The target is microsomal glutathione S-transferase 1 from Obtectomera: MSQATRCQLVTPRARSDIKKPITEINMVPMSLIQPAVRSYIVYSSILALKVLGMSVLTGIVRHKKKVFANEEDAKPTRGVVKYDDPDVERVRRAHLNDLENIPAFWLLGALYLTTEPSAALATLLFRVYAAGRIAHTLVYAVKPLPQPARGIAYGIPYLINLFMGVKIVFHYISAL

The starting design is a 64-residue minibinder: SEEELIKALEEFFDDYLEFTIRYYEAAKTDDPDGEPEFQEAAERLYEKFEELAALFLEELAESQ

Computed backbone of the complex, before any changes:
């Protein structure tokens, strides 16, 4: 009989007056739909694909230079075994630089989201980070350029990680 | 302020794309270092880097 009346009694849902438990479920689903979280997922995935692609880049340079790490790889192209070719070593070092720096972004970016940053700032931090890592590979390994180009390509992503890390620490240390 | 940092990041992103384009064009030559438009873009980007670093530090100080 009074189904409409019962619906009206549930009116305050829009205000979210009900304090949701901090323990998990409401935080996780809302985080997954937020623009900052989607941006993190996109750019973190691009960086993962970039890291996977560094092995392909190494192979392209080895093939172009016909310089390999063992005889089994050198034979099909009539190449040579060489461990210190400058062009190959630049790509290998850029790959190692990715592995030294990008994992920190994956951790700090995820933790930074828990500080509830503005979506605009978080998205720009992630976008500029990803662009900087791509540019670092370009200016360090593909077509090496002198300073300041290389320092800037490395430095901006490093500053972004540092900024996020310090913000995370300041956000939570006051509660200890 | 956060608004200043957001604006600086947007401007830096645009300048970084321009730098990347100039780098790609210079990399087609055998003397990328000799390309004056690339060198000017790199110097502008360095100046923006210093500005952005200062804004990062300022924003961190405001977090306290």
């Amino acid at each position: 009989m009074s189904q409409a009346t019962r619906c009206q009694l549930v009116t305050p849902r829009a205000r979210s007056d009900i304090k949701k438990p901090i323990t998990e479920i409401n935080m996780v689903p809302m985080s997954l739909i937020q623009p900052a979280v989607r941006s993190y997922i996109v750019y973190s995935s691009i960086l993962a694909l970039k890291v996977l692609g560094m092995s392909v880049l190494t192979g392209i340079v080895r093939h172009k230079k016909k310089v390999f790490a063992n005889e089994e790889d050198a034979k099909p192209t009539r190449g040579v075994v060489k461990y210190d070719d400058p062009d190959v070593e630049r790509v290998r070092r850029a790959h190692l630089n990715d592995l030294e720096n990008i994992p920190a972004f994956w951790l700090l970016g995820a933790l930074y989201l828990t500080t509830e940053p503005s979506a605009a700032l978080a998205t720009l931090l992630f976008r500029v980070y990803a662009a900087g890592r791509i540019a670092h590979t370009l200016v360090y390994a593909v077509k090496p350029l002198p300073q300041p180009a290389r320092g800037i390509a490395y430095g901006i992503p490093y500053l972004i990680n540092l900024f996020m890390g310090v913000k995370i620490v300041f956000h939570y240390i006051s509660a200890l | 302020s956060e608004e200043e940092l957001i604006k600086a990041l947007e401007e830096f992103f645009d300048d970084y794309l321009e730098f990347t384009i100039r780098y790609y064009e210079a990399a087609k030559t055998d003397d990328p270092d000799g390309e004056p438009e690339f060198q000017e873009a790199a110097e502008r980007l360095y100046e923006k880097f210093e500005e952005l670093a200062a804004l990062f530090l300022e924003e961190l100080a405001e977090s306290q």

The binder's two helices lie against a largely helical, hydrophobic stretch of the target, from Ser118 to Phe170. Residues numbered above 100 here are the target's, and the rest are the binder's. Every structure and outcome below is a computed prediction, not a measurement. Each design is compared with the parent, the best design up to that point.

## Position 27

What does isoleucine do in place of Ala27, which rests against the target's Lys143? The modelled interaction is essentially unchanged. Isoleucine finds no lasting partner, so its extra bulk seems to go unused.

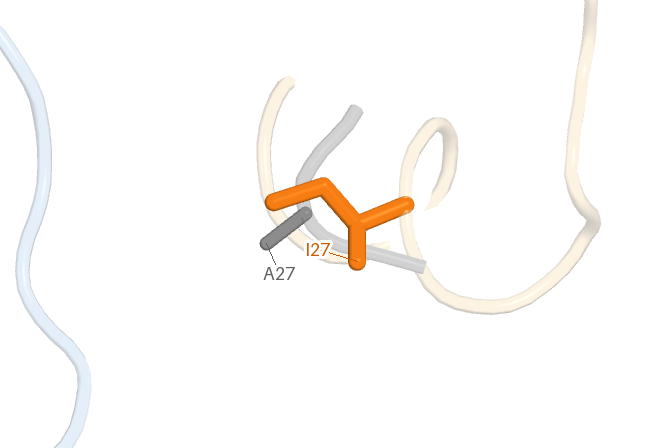
Isoleucine (orange) in place of Ala27 (gray), with the old binder overlaid on the new pose and no target residue (blue) near enough to draw. The close-ups each come from a single predicted structure, whose polar contacts are dashed; the text follows the consensus of the predictions, so the two can differ.

## Position 20

Thr20 has no regular contact with the target, so what about isoleucine in its place? The predicted effect is neutral. Isoleucine only grazes Leu145, while Tyr16 loses touch with Ala131 and Ser63 loses its hydrogen bond to Lys167.

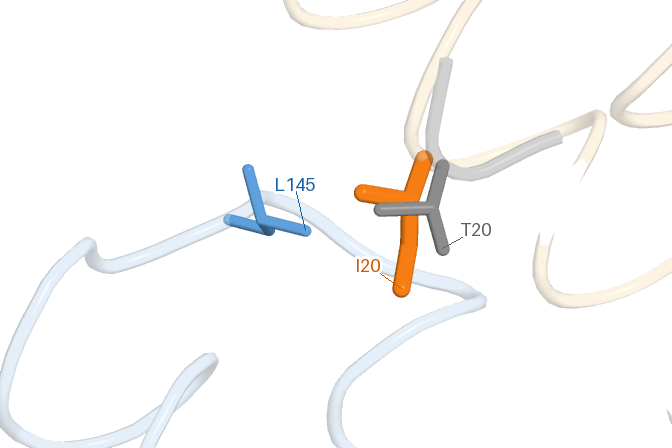
Isoleucine in place of Thr20 near target Leu145, with the old binder overlaid on the new pose.

## Position 53

How does lysine fare in place of Ala53, which just brushes the target's Leu159? The mutation is computed to be favorable, and this design becomes the parent. Lysine makes fuller contact with Leu159, probably because its long hydrocarbon stem covers surface that alanine hardly reaches.

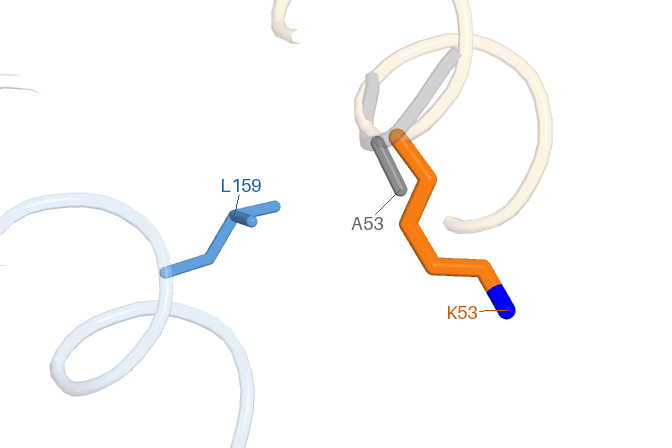
Lysine in place of Ala53, beside target Leu159.

## Positions 6 and 24

What about valine in place of Ile6 and leucine in place of Tyr24? Ile6 touches Ala120 and Leu121, while Tyr24 touches Lys143 and Leu145 and hydrogen-bonds to the Lys143 backbone. The prediction hardly moves, and the parent stays. Valine meets Leu121 and Leu124, leucine has no lasting contact, and Leu5 picks up Phe163, so gains and losses may cancel.

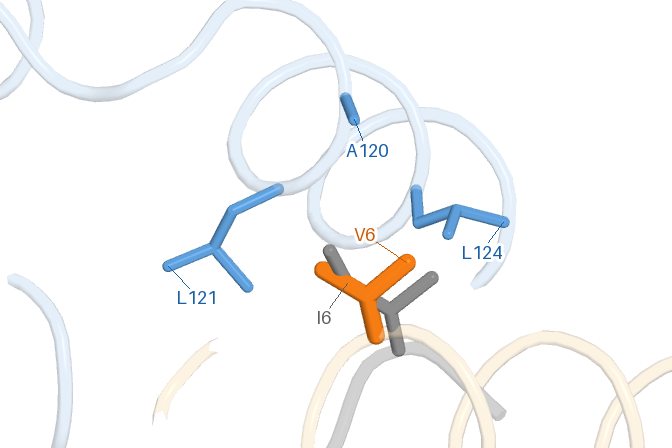
Valine in place of Ile6, with target Ala120, Leu121 and Leu124.

## Position 9

What happens with histidine in place of Leu9, which lies against the target's Leu124 and Val128? The predicted effect is strongly negative. The binder can no longer be placed reliably, likely because a polar ring suits this greasy patch poorly.

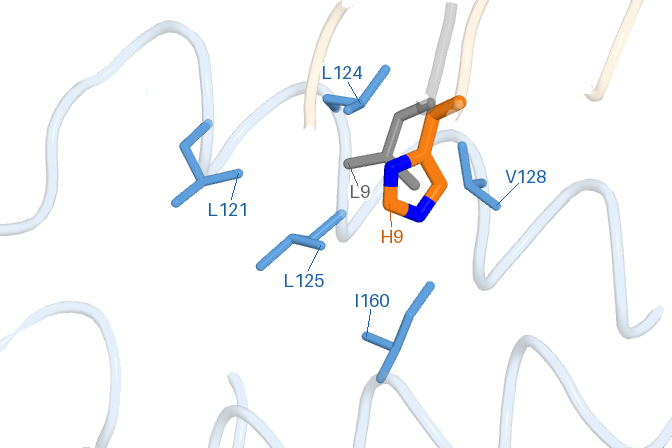
Histidine in place of Leu9, with target residues including Leu124, Leu125 and Val128.

## Position 5

Leu5 leans on the target's Leu121, so how does phenylalanine do in its place? The modelled interaction gets much weaker, and the binder's position becomes uncertain. Both side chains are hydrophobic, so the ring's size or shape may be the problem.

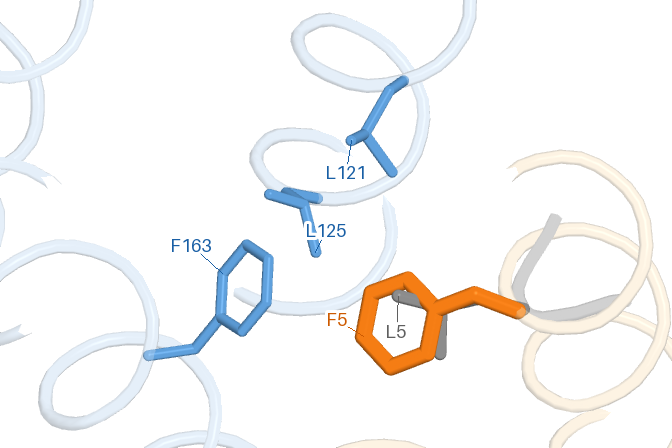
Phenylalanine in place of Leu5, with target Leu121, Leu125 and Phe163.

## Positions 5 and 60

What about isoleucine in place of Leu5, next to Leu121, plus asparagine in place of Leu60, which touches Phe163, Val166 and Lys167? The pair is computed to be unfavorable. Isoleucine trades Leu121 for Phe163, and asparagine loses Lys167, which forms a salt bridge with Glu59. Either the altered shape at 5 or the polar amide at 60 could be responsible.

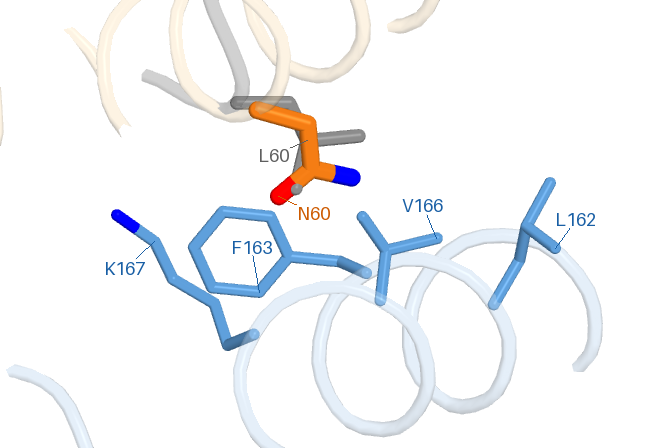
Asparagine in place of Leu60, with target Leu162, Phe163, Val166 and Lys167.

## Position 6

How does leucine compare in place of Ile6, against the target's Ala120 and Leu121? The predicted effect is negative. Leucine touches the same residues, so the contacts leave this result unexplained.

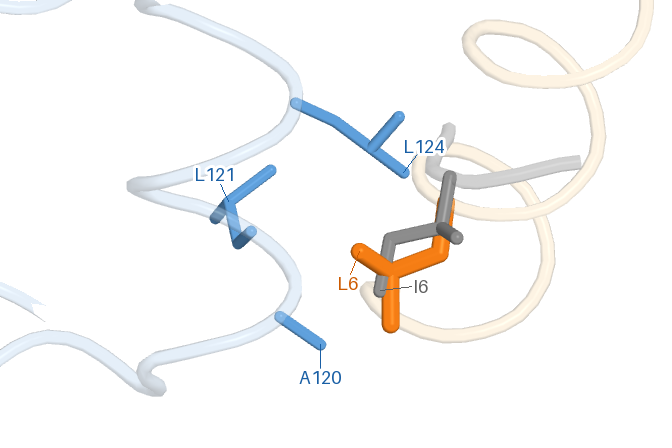
Leucine in place of Ile6, with target Ala120, Leu121 and Leu124.

## Positions 5 and 19

What follows from histidine in place of Leu5, beside Leu121, and alanine in place of Phe19, beside Pro148 and Ala149? The computed result is highly unfavorable, with no dependable binding arrangement. One mutation adds polarity and the other removes a large hydrophobic ring; their shares cannot be separated.

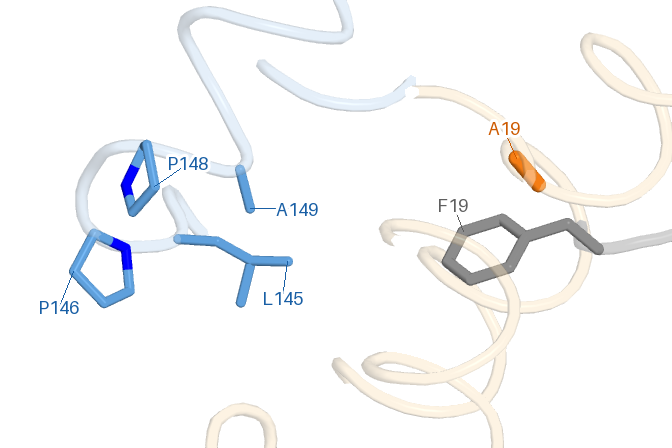
Alanine in place of Phe19, with target Leu145, Pro146, Pro148 and Ala149.

## Positions 2 and 9

What about lysine in place of Glu2 and asparagine in place of Leu9? Glu2 hydrogen-bonds to Ser118 and touches Leu121, while Leu9 meets Leu124 and Val128. The modelled interaction gets far weaker, and no trustworthy pose emerges. Polarity at 9 is a suspect, as with histidine, but the charge reversal at 2 may also contribute.

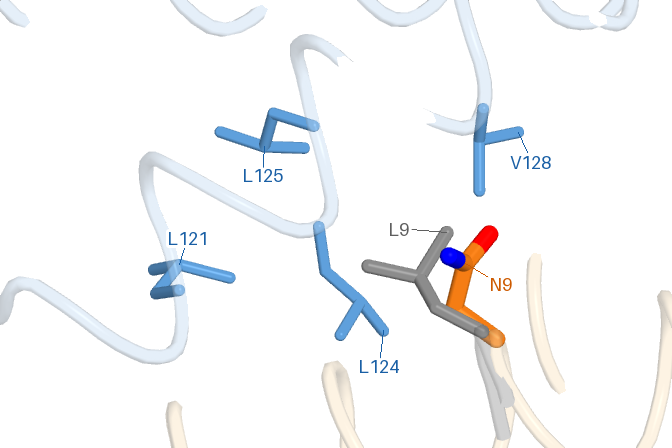
Asparagine in place of Leu9, overlaid on the earlier design's pose, with target Leu121, Leu124, Leu125 and Val128.

## Position 16

What does lysine do in place of Tyr16, which touches Ala135, Ala149 and Ile152 and hydrogen-bonds to the Ala149 backbone? It is computed to be unfavorable. Lysine only skims Ala131, Gly132 and Ala135, a nonpolar surface that probably offers its charge little.

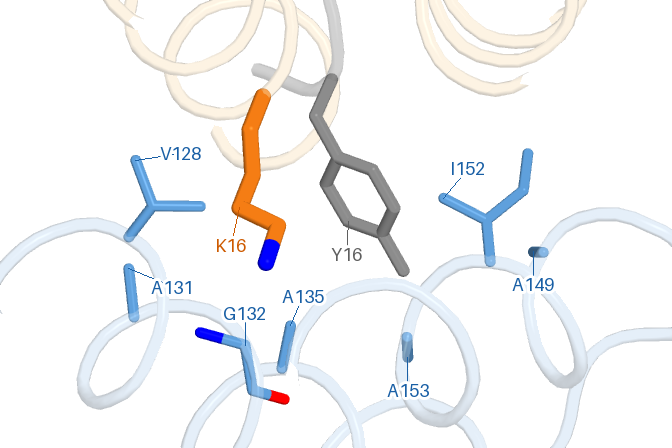
Lysine in place of Tyr16, with target residues including Ala131, Gly132 and Ala135.

## Position 16 again

And valine in place of Tyr16, the same neighbor of Ala135, Ala149 and Ile152? The modelled interaction gets weaker. Valine keeps no regular target contact and is probably too short to bridge the gap.

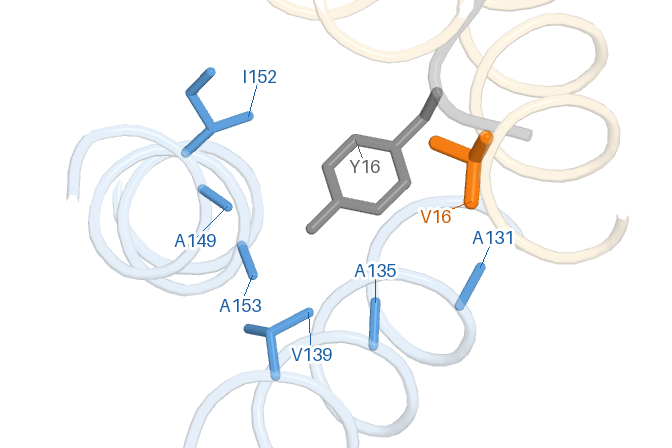
Valine in place of Tyr16, with target residues including Ala135, Ala149 and Ile152.

## Positions 6 and 13

What about leucine in place of Ile6, by Ala120 and Leu121, with tryptophan in place of Phe13, by Ala131? The predicted effect is about neutral, so neither is kept. Leucine adds Leu124, and tryptophan spreads across Val128, Ala131, Gly132 and Ala135. Since this leucine alone was unfavorable, the broader ring may be compensating.

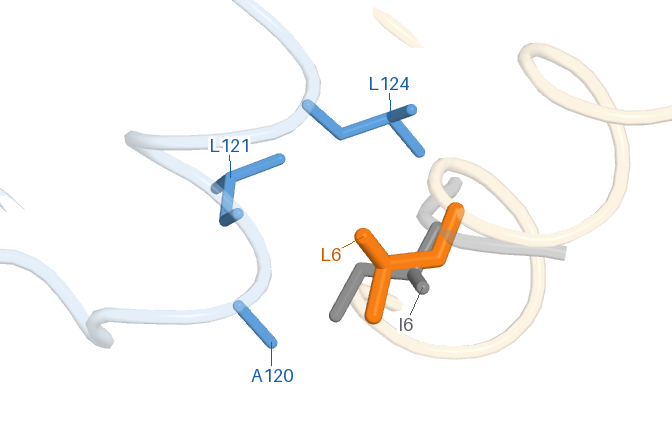
Leucine in place of Ile6, beside target Ala120, Leu121 and Leu124.

## Position 59

Glu59 sits against the target's Phe163, so how does tyrosine fare in its place? The predicted effect is negative. Tyrosine touches both Phe163 and Lys167, but Leu9 loses Val128. That loss may matter, as may removing a negative charge near Lys167.

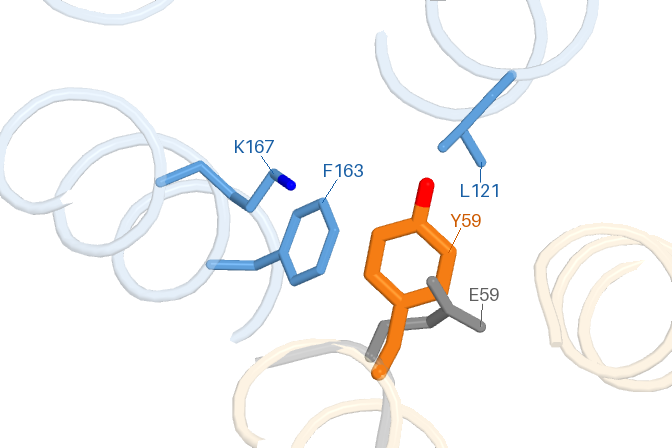
Tyrosine in place of Glu59, with target Leu121, Phe163 and Lys167.

## Back to position 16

What does methionine do in place of Tyr16, with its contacts to Ala135, Ala149 and Ile152? The modelled interaction gets stronger, making this the new parent. Methionine settles against Ala131, and Leu5 gains Phe163. Uncharged unlike lysine, longer than valine and more flexible than tyrosine, it may fit these small target residues better.

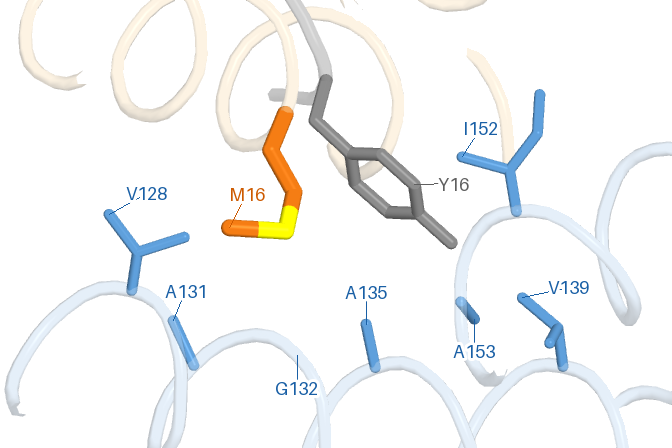
Methionine in place of Tyr16, with target residues including Ala131, Gly132 and Ala135.

## Position 64

What about alanine in place of Gln64, the binder's terminal residue, which touches the target's Phe170? The computed outcome is much the same, and the parent stands. Alanine only brushes Phe170, suggesting that this edge contact contributes little.

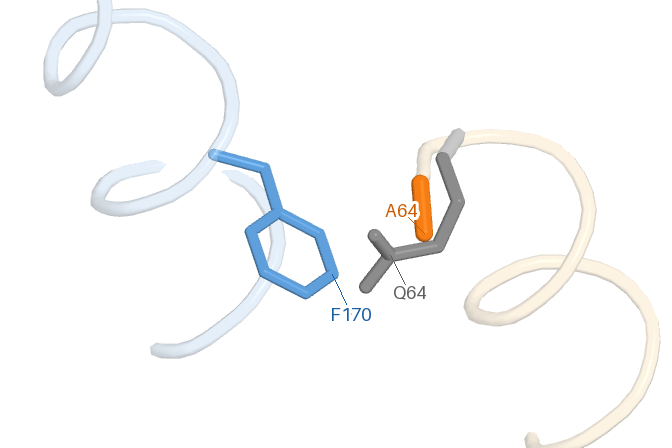
Alanine in place of Gln64, beside target Phe170.

## Positions 38 and 56

What comes of tyrosine in place of Phe38, which touches Leu145, and methionine in place of Phe56, which touches Leu125, Leu159 and Phe163? The predicted effect is positive, and both are kept. Tyrosine grazes Arg150, while methionine retains Leu159 and Phe163. Met16 also gains Gly132, and Tyr23 gains hydrogen bonds to the backbone of Val139 and Leu145. The binder may be seating itself better overall, though neither mutation can be credited alone.

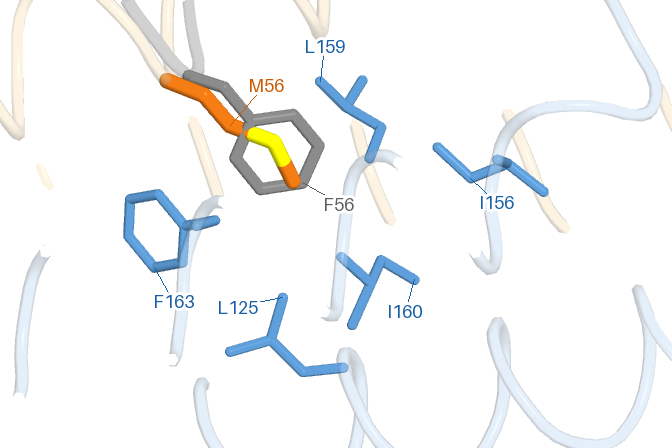
Methionine in place of Phe56, with target Leu125, Ile156, Leu159, Ile160 and Phe163.

## What the target wants

The best design carries Met16, Tyr38, Lys53 and Met56, and is predicted to bind far better than the start: SEEELIKALEEFFDDMLEFTIRYYEAAKTDDPDGEPEYQEAAERLYEKFEELKALMLEELAESQ

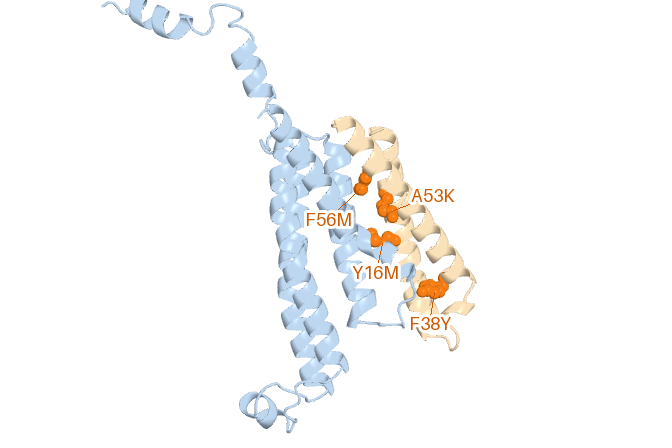
The final complex, with the target pale blue, the binder pale orange and side chains changed from the start as orange spheres.

The predictions favor a well-fitted hydrophobic face. On the binder's first helix, that means Leu5 and Leu9 against the target's Leu121, Leu124, Leu125 and Val128, and a flexible, uncharged methionine at 16 against Ala131 and Gly132. Further along, Phe19 meets Arg150 and Tyr154, and Tyr23 hydrogen-bonds to the backbone at Val139, Lys143 and Leu145.

On the second helix, the predictions favor the long stem of Lys53 over Leu159, and Met56 together with Tyr38. Phe49 and Leu60 cover the hydrophobic ridge from Ile152 to Val166, though Phe49 was never varied and Leu60 never alone. Positions 20, 27 and 64 appear tolerant of the changes tried.

The predictions argue against polar residues at 9, rings at 5, charged or short side chains at 16, leucine alone at 6 and tyrosine at 59.